# Antibody Fv designs against a Lysinibacillus T2SS/T4P/T4SS family ATPase

The binder covered a mostly helical surface of this Lysinibacillus ATPase, with acidic and polar side chains along an N-terminal helix and a stretch rich in phenylalanine and leucine later in the chain. No binding was measured: every structure and outcome here was computed.

Target sequence, possibly a single domain: MQNFETVVEQKCEQLLLKAYNFGASDILLVPESVHYRIYFRKYDRLLHAGELPHDLAERMISFYKFLAALDISERRKPHLYN

Starting Fv: VH: EVKLEESGGGLVQPGGSMKLSCAASGFTSFPLLFDWVRQSPEKGLEWVAEIIKILGIEAIHYAESVKGRFTVSRDDSKSSVYLQMNSLRAEDTGIYYCSGGMGGYWGQGTLVTVSA VL: QVVLTQSPGIMSASPGEKVTITCSASSSVSNVYWFQQKPGTSPKLWIYSTNNLESGVPARFRGSGSGTSYSLTISRMEAEDAATYYCQQISTRPTTFGGGTKLEIK

The two are predicted to dock like this:
Amino acid sequence: MQNFETVVEQKCEQLLLKAYNFGASDILLVPESVHYRIYFRKYDRLLHAGELPHDLAERMISFYKFLAALDISERRKPHLYN
Amino acid sequence: EVKLEESGGGLVQPGGSMKLSCAASGFTSFPLLFDWVRQSPEKGLEWVAEIIKILGIEAIHYAESVKGRFTVSRDDSKSSVYLQMNSLRAEDTGIYYCSGGMGGYWGQGTLVTVSA
Amino acid sequence: QVVLTQSPGIMSASPGEKVTITCSASSSVSNVYWFQQKPGTSPKLWIYSTNNLESGVPARFRGSGSGTSYSLTISRMEAEDAATYYCQQISTRPTTFGGGTKLEIK
């Protein structure tokens, strides 16, 4: 992979799909000192879904913010929290 | 090496039409998001249109100055994005760039000149 | 739409000087992106999401700001930094660019 932004778009899509298939209502990207933690929330439960390096997480958050501005965005996708 | 390459620019009279192409190569997967951005000495960089496809859903948006006259499309099987420009005006003159990855990669641009 | 006003439009700096370029938004945005462009070339992403340097960008560059006020700072001007810099917002559609700041070396 020669371009970091192409990886970001694909990882964003993959994470959305994973959360959707899990049945999560929310994706939480929580910053910690050396990485971000990923949680999926379903009802009142949190599943620890992995970690992301800070740079990748910041780029993913930027892309999700761009997606949230789309006029015809799918309303049933999990909500992003950070 | 990833690359975007625009083509199809040239000289056209006001009221005319022109179709630009953007060929993507060197990517492991065809990018989800593309923008058309144009540049002129008078206006600098100006966003023109975007097309994104995510989870099978396409979304397309246009700058108000081109809405109704320009149409963007993508053909994933040809790894290409297109900009159909109709009812061209002198103010549409500029270098047209294909861009992706929220500005992470750009083509070299193709010049469009709209002049009587 | 959100109008981004860059200031100054043109400026000169001597080697080693601190340079600050500003980008003012007509309404609040979440972040801005910065692009560098040299004559005869395409724009290059320089700073993404306000304060993150793109890969290969010298550490003398810094992005900062929030709300309606953003800036790009060069701690010590180098000759290679002479270029035009554009800010962009993608928080609200239509996405918009600032008018650009042409930075020249003295």

HC and LC mark the binder's heavy and light chains, numbered sequentially rather than by an antibody scheme. Residues without a chain label belong to the target. Each design was compared with its parent, the best design up to that point.

At the start, HC CDR-H1 lay along Thr6, Glu9, Gln10 and Glu13, while CDR-H2 reached Leu16, Leu67, Leu70 and Ile72. HC Met102 met Phe63 and Phe66, and the light chain extended from Asp55 and Arg59 to Leu70.

## 1. HC E50I, L55R and Y105E

With HC E50I, L55R and Y105E, predicted binding was much weaker. In the parent, HC Glu50 touched Phe66, HC Tyr105 touched Asn3, and HC Leu55 rested against Glu13 and Leu16. The variant could not be placed reliably on the target, so the loss could not be traced to one mutation.

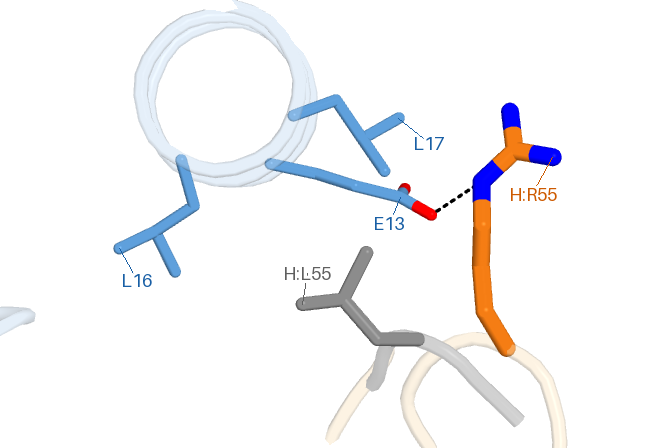
HC L55R near Glu13, Leu16 and Leu17, with the old side chain gray, the new one orange and target residues blue. In every panel, a dashed line is a polar contact in that particular model; the text goes by what most predictions agree on, which may be fewer bonds.

## 2. HC L33N and LC S91D

HC L33N with LC S91D scored below the parent. HC Leu33 in CDR-H1 had lain against Phe63 and Phe66, whereas LC Ser91 only grazed Ala69. No dependable binding mode emerged, though a small polar asparagine would plausibly cover those rings poorly.

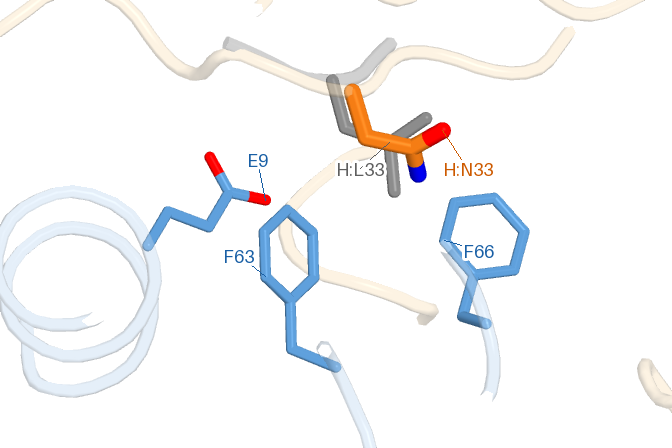
HC L33N with Glu9, Phe63 and Phe66.

## 3. HC L33W and G101A

The predicted effect of HC L33W and G101A was strongly negative. HC Gly101 in CDR-H3 had been at the margin of Glu5 and Glu9, and the variant's placement was uncertain. Tryptophan may have been too bulky for the space HC Leu33 occupied beside Phe63 and Phe66.

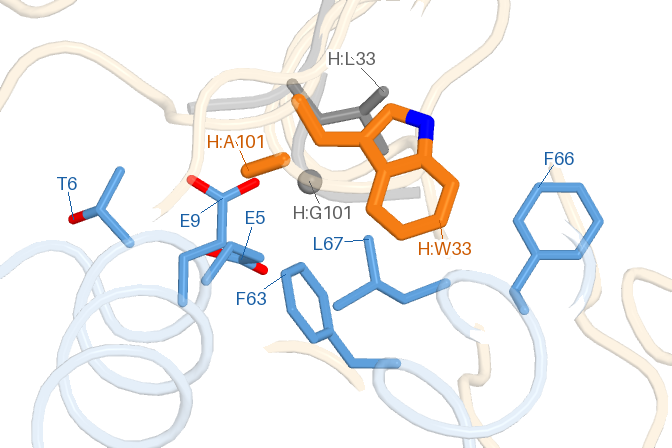
HC L33W and G101A with Glu5, Glu9, Phe63 and Phe66.

## 4. HC I54F and LC E54D

HC I54F and LC E54D improved predicted binding. HC Ile54 in CDR-H2 had touched Glu13 and Leu67; phenylalanine also reached Cys12, Leu16 and Phe63, apparently filling a largely hydrophobic hollow between the helices. The shorter LC Asp54 retained the salt bridge to Arg59. Either mutation could have contributed, and both were carried forward in the new parent.

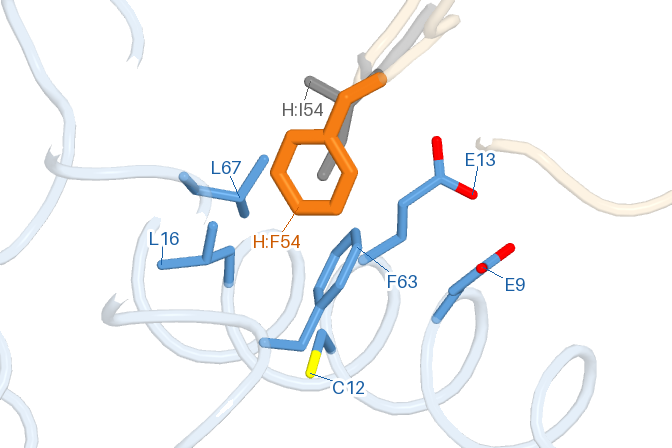
HC I54F among Cys12, Glu13, Leu16, Phe63 and Leu67.

## 5. HC L32F and LC S55Q

Predicted binding was reduced by HC L32F and LC S55Q. HC Phe32 made the same contacts as leucine with Glu9 and Glu13, but HC Leu55 lost its backbone hydrogen bond to Glu13, perhaps disturbed by the larger ring. In CDR-L2, LC Gln55 exchanged serine's hydrogen bond to Arg59 for contact with Met1.

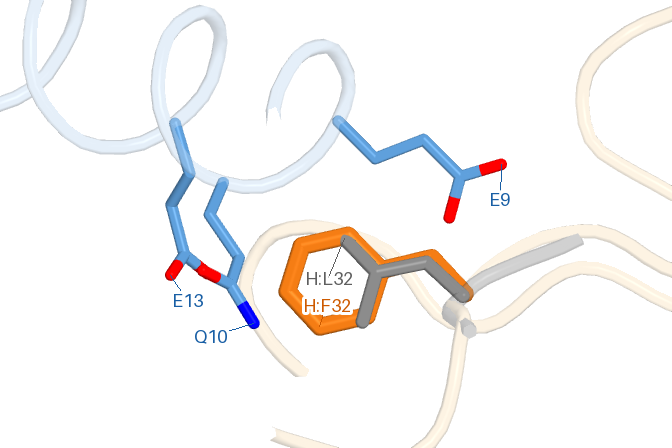
HC L32F beside Glu9, Gln10 and Glu13.

## 6. HC S29Y and L33Y

HC S29Y and L33Y together scored above the parent. HC Tyr29 lay against Gln10, replacing serine's hydrogen bond with a broad ring surface. HC Tyr33 preserved the Phe66 contact and added a backbone hydrogen bond to Glu9. Tyrosine may suit this border between acidic and aromatic residues, although neither mutation was tested alone. This design became the parent.

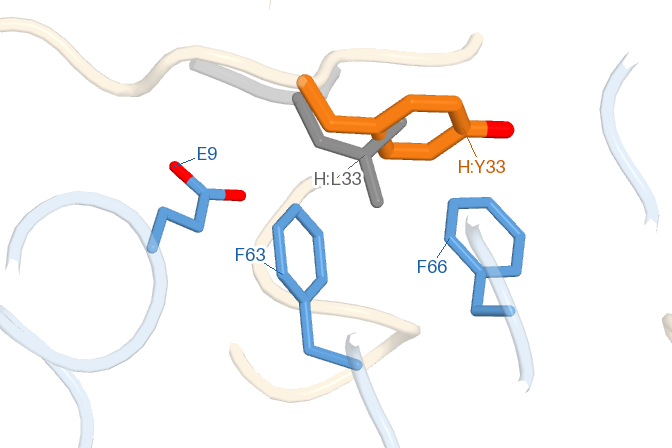
HC L33Y with Glu9, Phe63 and Phe66.

## 7. HC Y29L and L55N

HC Y29L with L55N was predicted to be very harmful. HC Leu29 still touched Gln10. HC Asn55 kept the backbone hydrogen bond to Glu13 but lost leucine's side-chain packing against Glu13 and Leu16, suggesting that nonpolar cover mattered there. The hydrogen bonds from HC Tyr33 to Glu9 and LC Ser55 to Arg59 also disappeared.

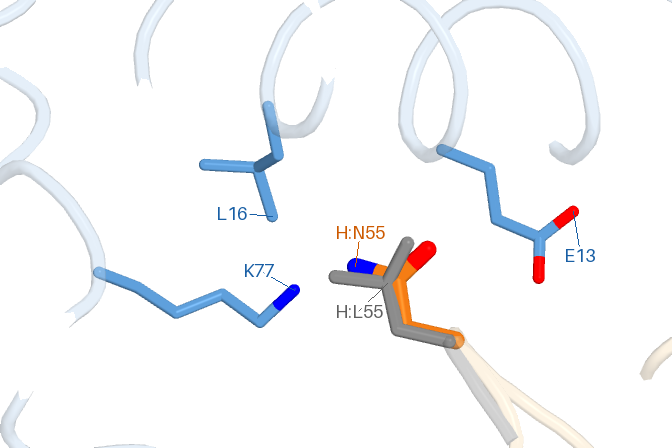
HC L55N near Glu13 and Leu16.

## 8. HC I52T and I57V

Predicted binding was weaker with HC I52T and I57V. Both CDR-H2 isoleucines had rested against Ile72. HC Thr52 retained only its Leu70 contact, and HC Val57 hardly reached Ile72, so the smaller side chains probably left this hydrophobic edge less well covered.

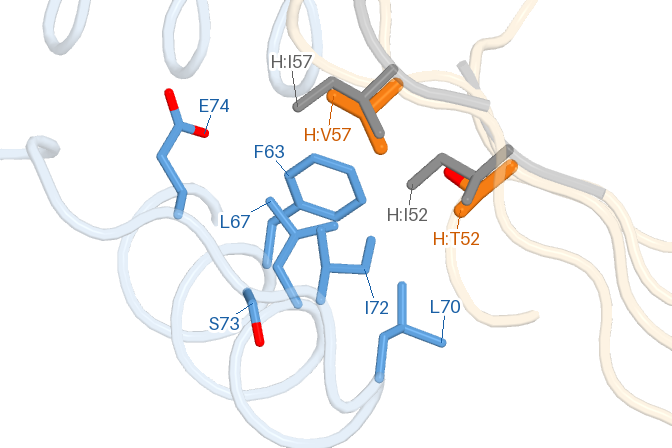
HC I52T and I57V near Leu70 and Ile72.

## 9. HC Y33N, HC Y105Q and LC S55Y

The combination of HC Y33N, HC Y105Q and LC S55Y scored far below the parent. HC Tyr105 in CDR-H3 had lain against Glu5 and Thr6 and hydrogen-bonded to their backbone; glutamine merely brushed Glu5. LC Tyr55 touched Phe4 instead of bonding to Arg59. HC Asn33 still met Glu9 and Phe66, though with less surface to offer than an aromatic ring.

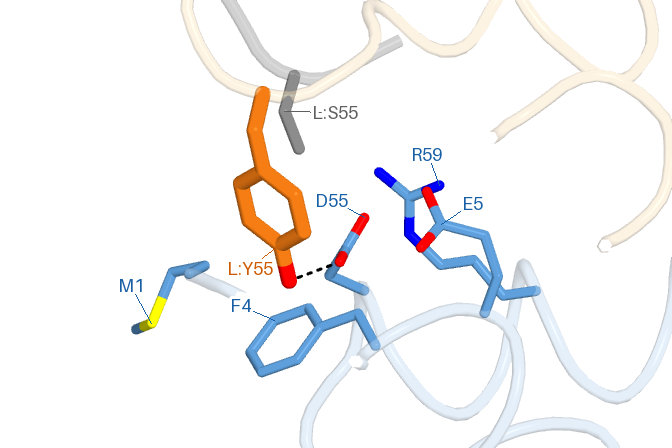
LC S55Y with Phe4, Glu5 and Arg59.

## 10. LC N52R and I90F

LC N52R and I90F left predicted binding essentially unchanged. LC Arg52 formed a salt bridge with Glu58, which asparagine had scarcely reached, and LC Phe90 in CDR-L3 took over isoleucine's contact with Phe66. The added charge pair brought no net gain in this combination, and the parent was retained.

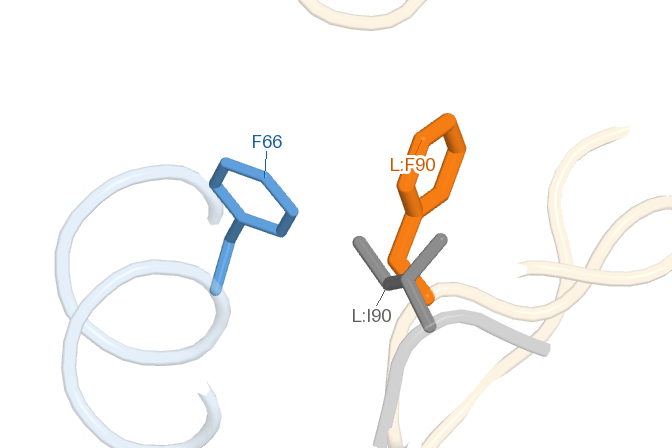
LC I90F beside Phe66.

## 11. HC Y33K and Y105N

HC Y33K and Y105N had a large negative predicted effect. HC Asn105 made no lasting contact where tyrosine had engaged Glu5 and Thr6. HC Lys33 kept the Glu9 backbone bond and the Phe66 contact, but a charge may have been costly beside the target's rings. HC Met102 also lost touch with Ser62.

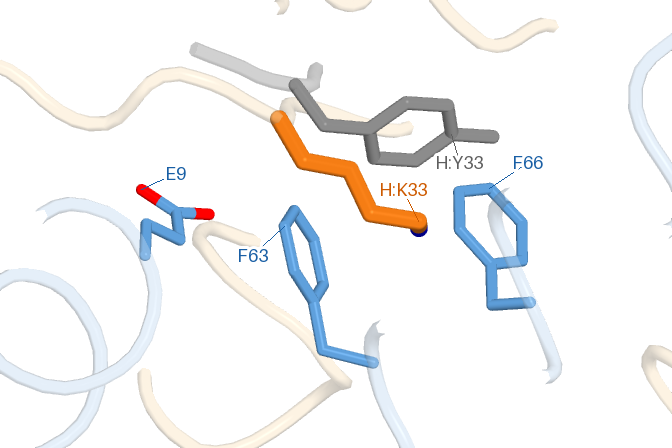
HC Y33K with Glu9, Phe63 and Phe66.

## 12. HC K53Y and LC I90V

HC K53Y with LC I90V was predicted to be harmful. HC Lys53 had only skimmed Glu13, and tyrosine found no stable partner. LC Val90 still touched Phe66. The contacts explained little, although losing a positive charge near Glu13 or some bulk against Phe66 could have mattered.

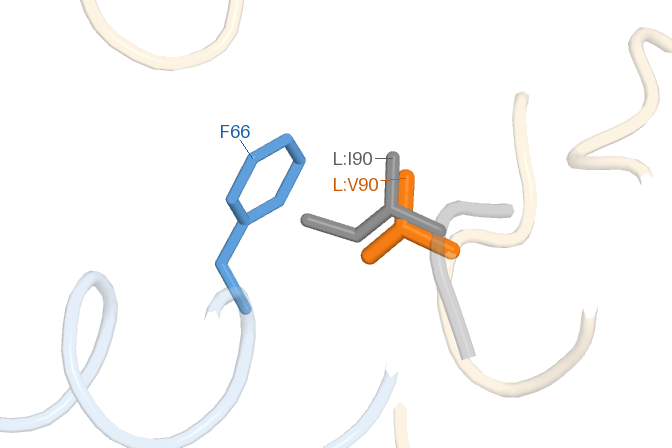
LC I90V beside Phe66.

## 13. HC F54E and LC Y33R

Predicted binding fell sharply with HC F54E and LC Y33R. The complex could not be modelled with confidence. LC Tyr33 had been marginal, near Ser62, whereas HC Phe54 had nestled among Cys12, Leu16, Phe63 and Leu67. A carboxylate in that hollow, next to the acidic Glu13, was the likelier cause.

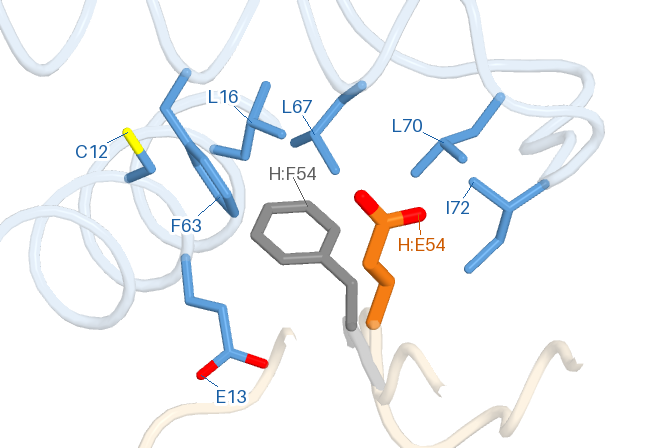
HC F54E laid onto the parent's pose, with Cys12, Glu13, Leu16, Phe63 and Leu67.

## 14. HC L32I, HC E50A and LC Y48F

HC L32I, HC E50A and LC Y48F made predicted binding much weaker. HC Ile32 preserved the Glu9 and Glu13 contacts, and HC Ala50 gave up only faint ones with Phe66 and Leu70. Framework residue LC Phe48, lacking tyrosine's hydroxyl, stayed against Glu58 and Arg59 but lost Ser62. The HC Ile57 contact with Ile72 and the LC Ser55 bond to Arg59 also vanished. No single change clearly accounted for so large a drop.

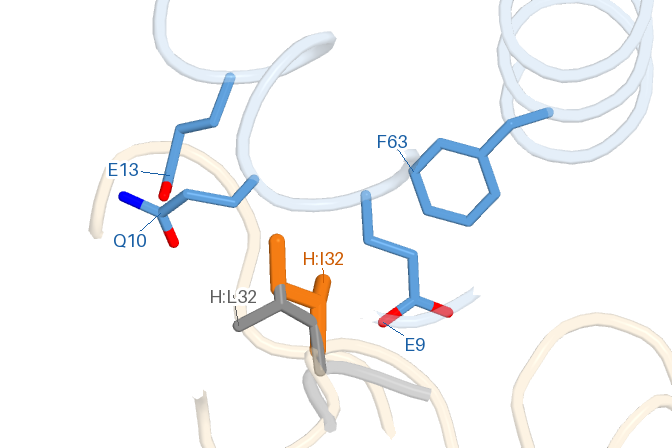
HC L32I beside Glu9, Gln10 and Glu13.

## 15. HC Y33I, LC S49L and LC D54E

With HC Y33I, LC S49L and LC D54E, predicted binding was greatly reduced. HC Ile33 touched Phe63 and Phe66 but lost the backbone bond to Glu9. LC Leu49 pressed against Arg59 and Ser62, where serine had made little contact, and LC Glu54 kept the Arg59 salt bridge. The binder shifted on the target, possibly to accommodate the leucine, and HC Met102 parted from Ser62.

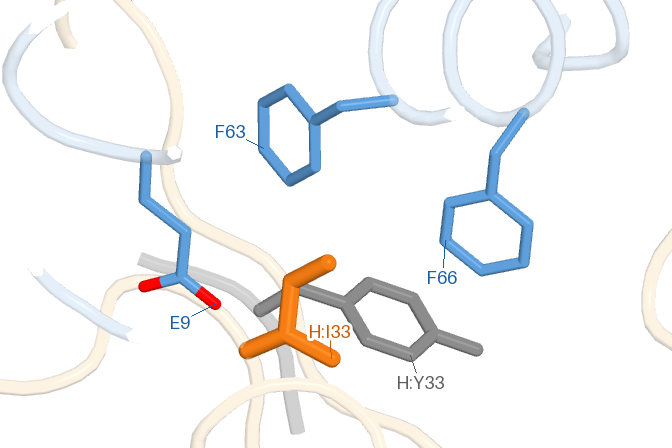
HC Y33I with Glu9, Phe63 and Phe66.

## 16. HC G101V, LC N31D and LC S55R

Predicted binding was stronger with HC G101V, LC N31D and LC S55R. HC Val101 sat against Glu9, which glycine had hardly reached. In CDR-L1, LC Asp31 turned a slight contact with Lys65 into a salt bridge. LC Arg55 traded the Arg59 hydrogen bond for contact with Gln2. Added packing and charge pairing were plausible reasons, though their shares were unresolved. All three mutations passed into the new parent.

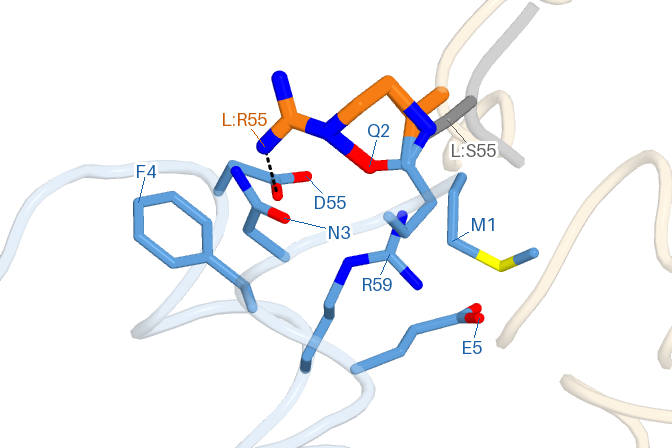
LC S55R near Gln2, Glu5 and Arg59.

## 17. HC I52L and LC D54E

HC I52L and LC D54E were predicted to be harmless, scoring about level with the parent, which was kept. HC Leu52 stayed on Leu70 and exchanged Phe63 and Ile72 for Leu67, one hydrophobic fit for another. Like aspartate, LC Glu54 paired with Arg59 while lying near the like-charged Glu5. LC Arg55 gained a salt bridge to Glu5.

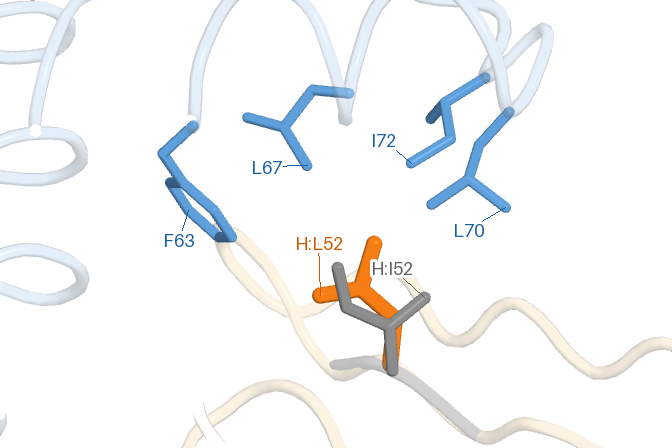
HC I52L among Phe63, Leu67, Leu70 and Ile72.

## 18. HC I52M and G104P

HC I52M with G104P scored far below the parent. HC Met52 lost Ile72 but added Phe66 and Leu67 to isoleucine's contacts with Phe63 and Leu70. HC Pro104 touched Glu5, where glycine had no stable contact. These contacts did not explain the loss; proline may have strained the CDR-H3 backbone.

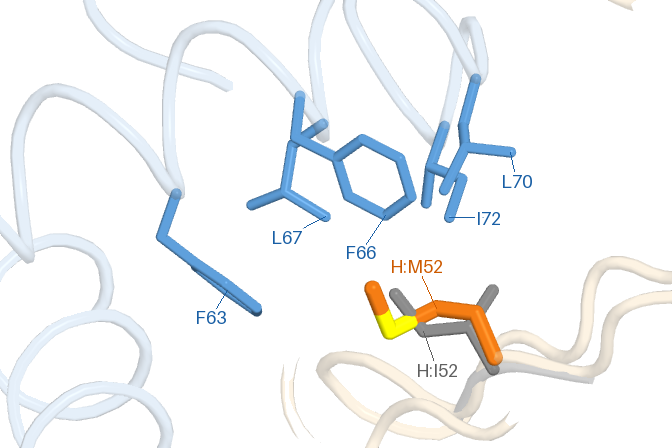
HC I52M among Phe63, Phe66, Leu67, Leu70 and Ile72.

## The best design and what the target favored

Design 16 was best overall, with a confidently modelled interface and much stronger predicted binding than the start. It carried HC S29Y, L33Y, I54F and G101V, and LC N31D, E54D and S55R.

Final Fv: VH: EVKLEESGGGLVQPGGSMKLSCAASGFTYFPLYFDWVRQSPEKGLEWVAEIIKFLGIEAIHYAESVKGRFTVSRDDSKSSVYLQMNSLRAEDTGIYYCSGVMGGYWGQGTLVTVSA VL: QVVLTQSPGIMSASPGEKVTITCSASSSVSDVYWFQQKPGTSPKLWIYSTNNLDRGVPARFRGSGSGTSYSLTISRMEAEDAATYYCQQISTRPTTFGGGTKLEIK

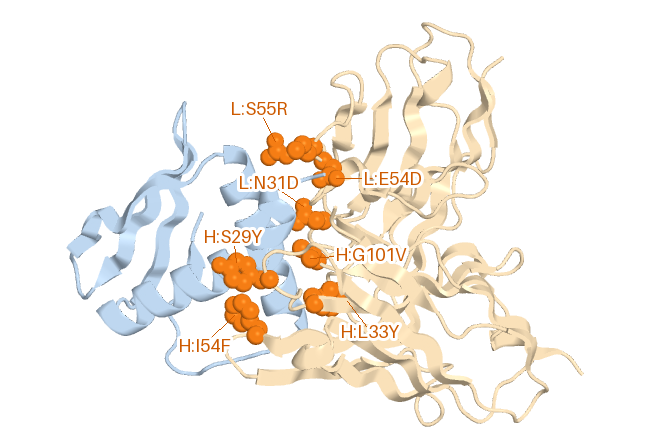
The final complex, with the target pale blue, the binder pale orange and side chains that differ from the start shown as orange spheres.

Because mutations came in groups, preferences at single positions were inferred. The predictions favored hydrophobic cover of the target's core patch: phenylalanine at HC 54 between Leu16, Phe63 and Leu67, leucine at HC 55 over Leu16, isoleucine or leucine at HC 52 against Leu70, and isoleucine at HC 57 against Ile72. HC Met102 and LC Ile90 covered Phe66.

Along the N-terminal helix, they favored tyrosines at HC 29, 33 and 105, with HC Leu32 and Val101 against Glu9. At the polar rim, the best design placed acidic side chains at LC 31 and 54 opposite Lys65 and Arg59, and kept LC Tyr48 near Asp55.

The predictions argued against polar or charged residues at HC 52, 54 and 55, replacing the tyrosines at HC 33 and 105, shortening the side chains over Ile72, and possibly proline at HC 104.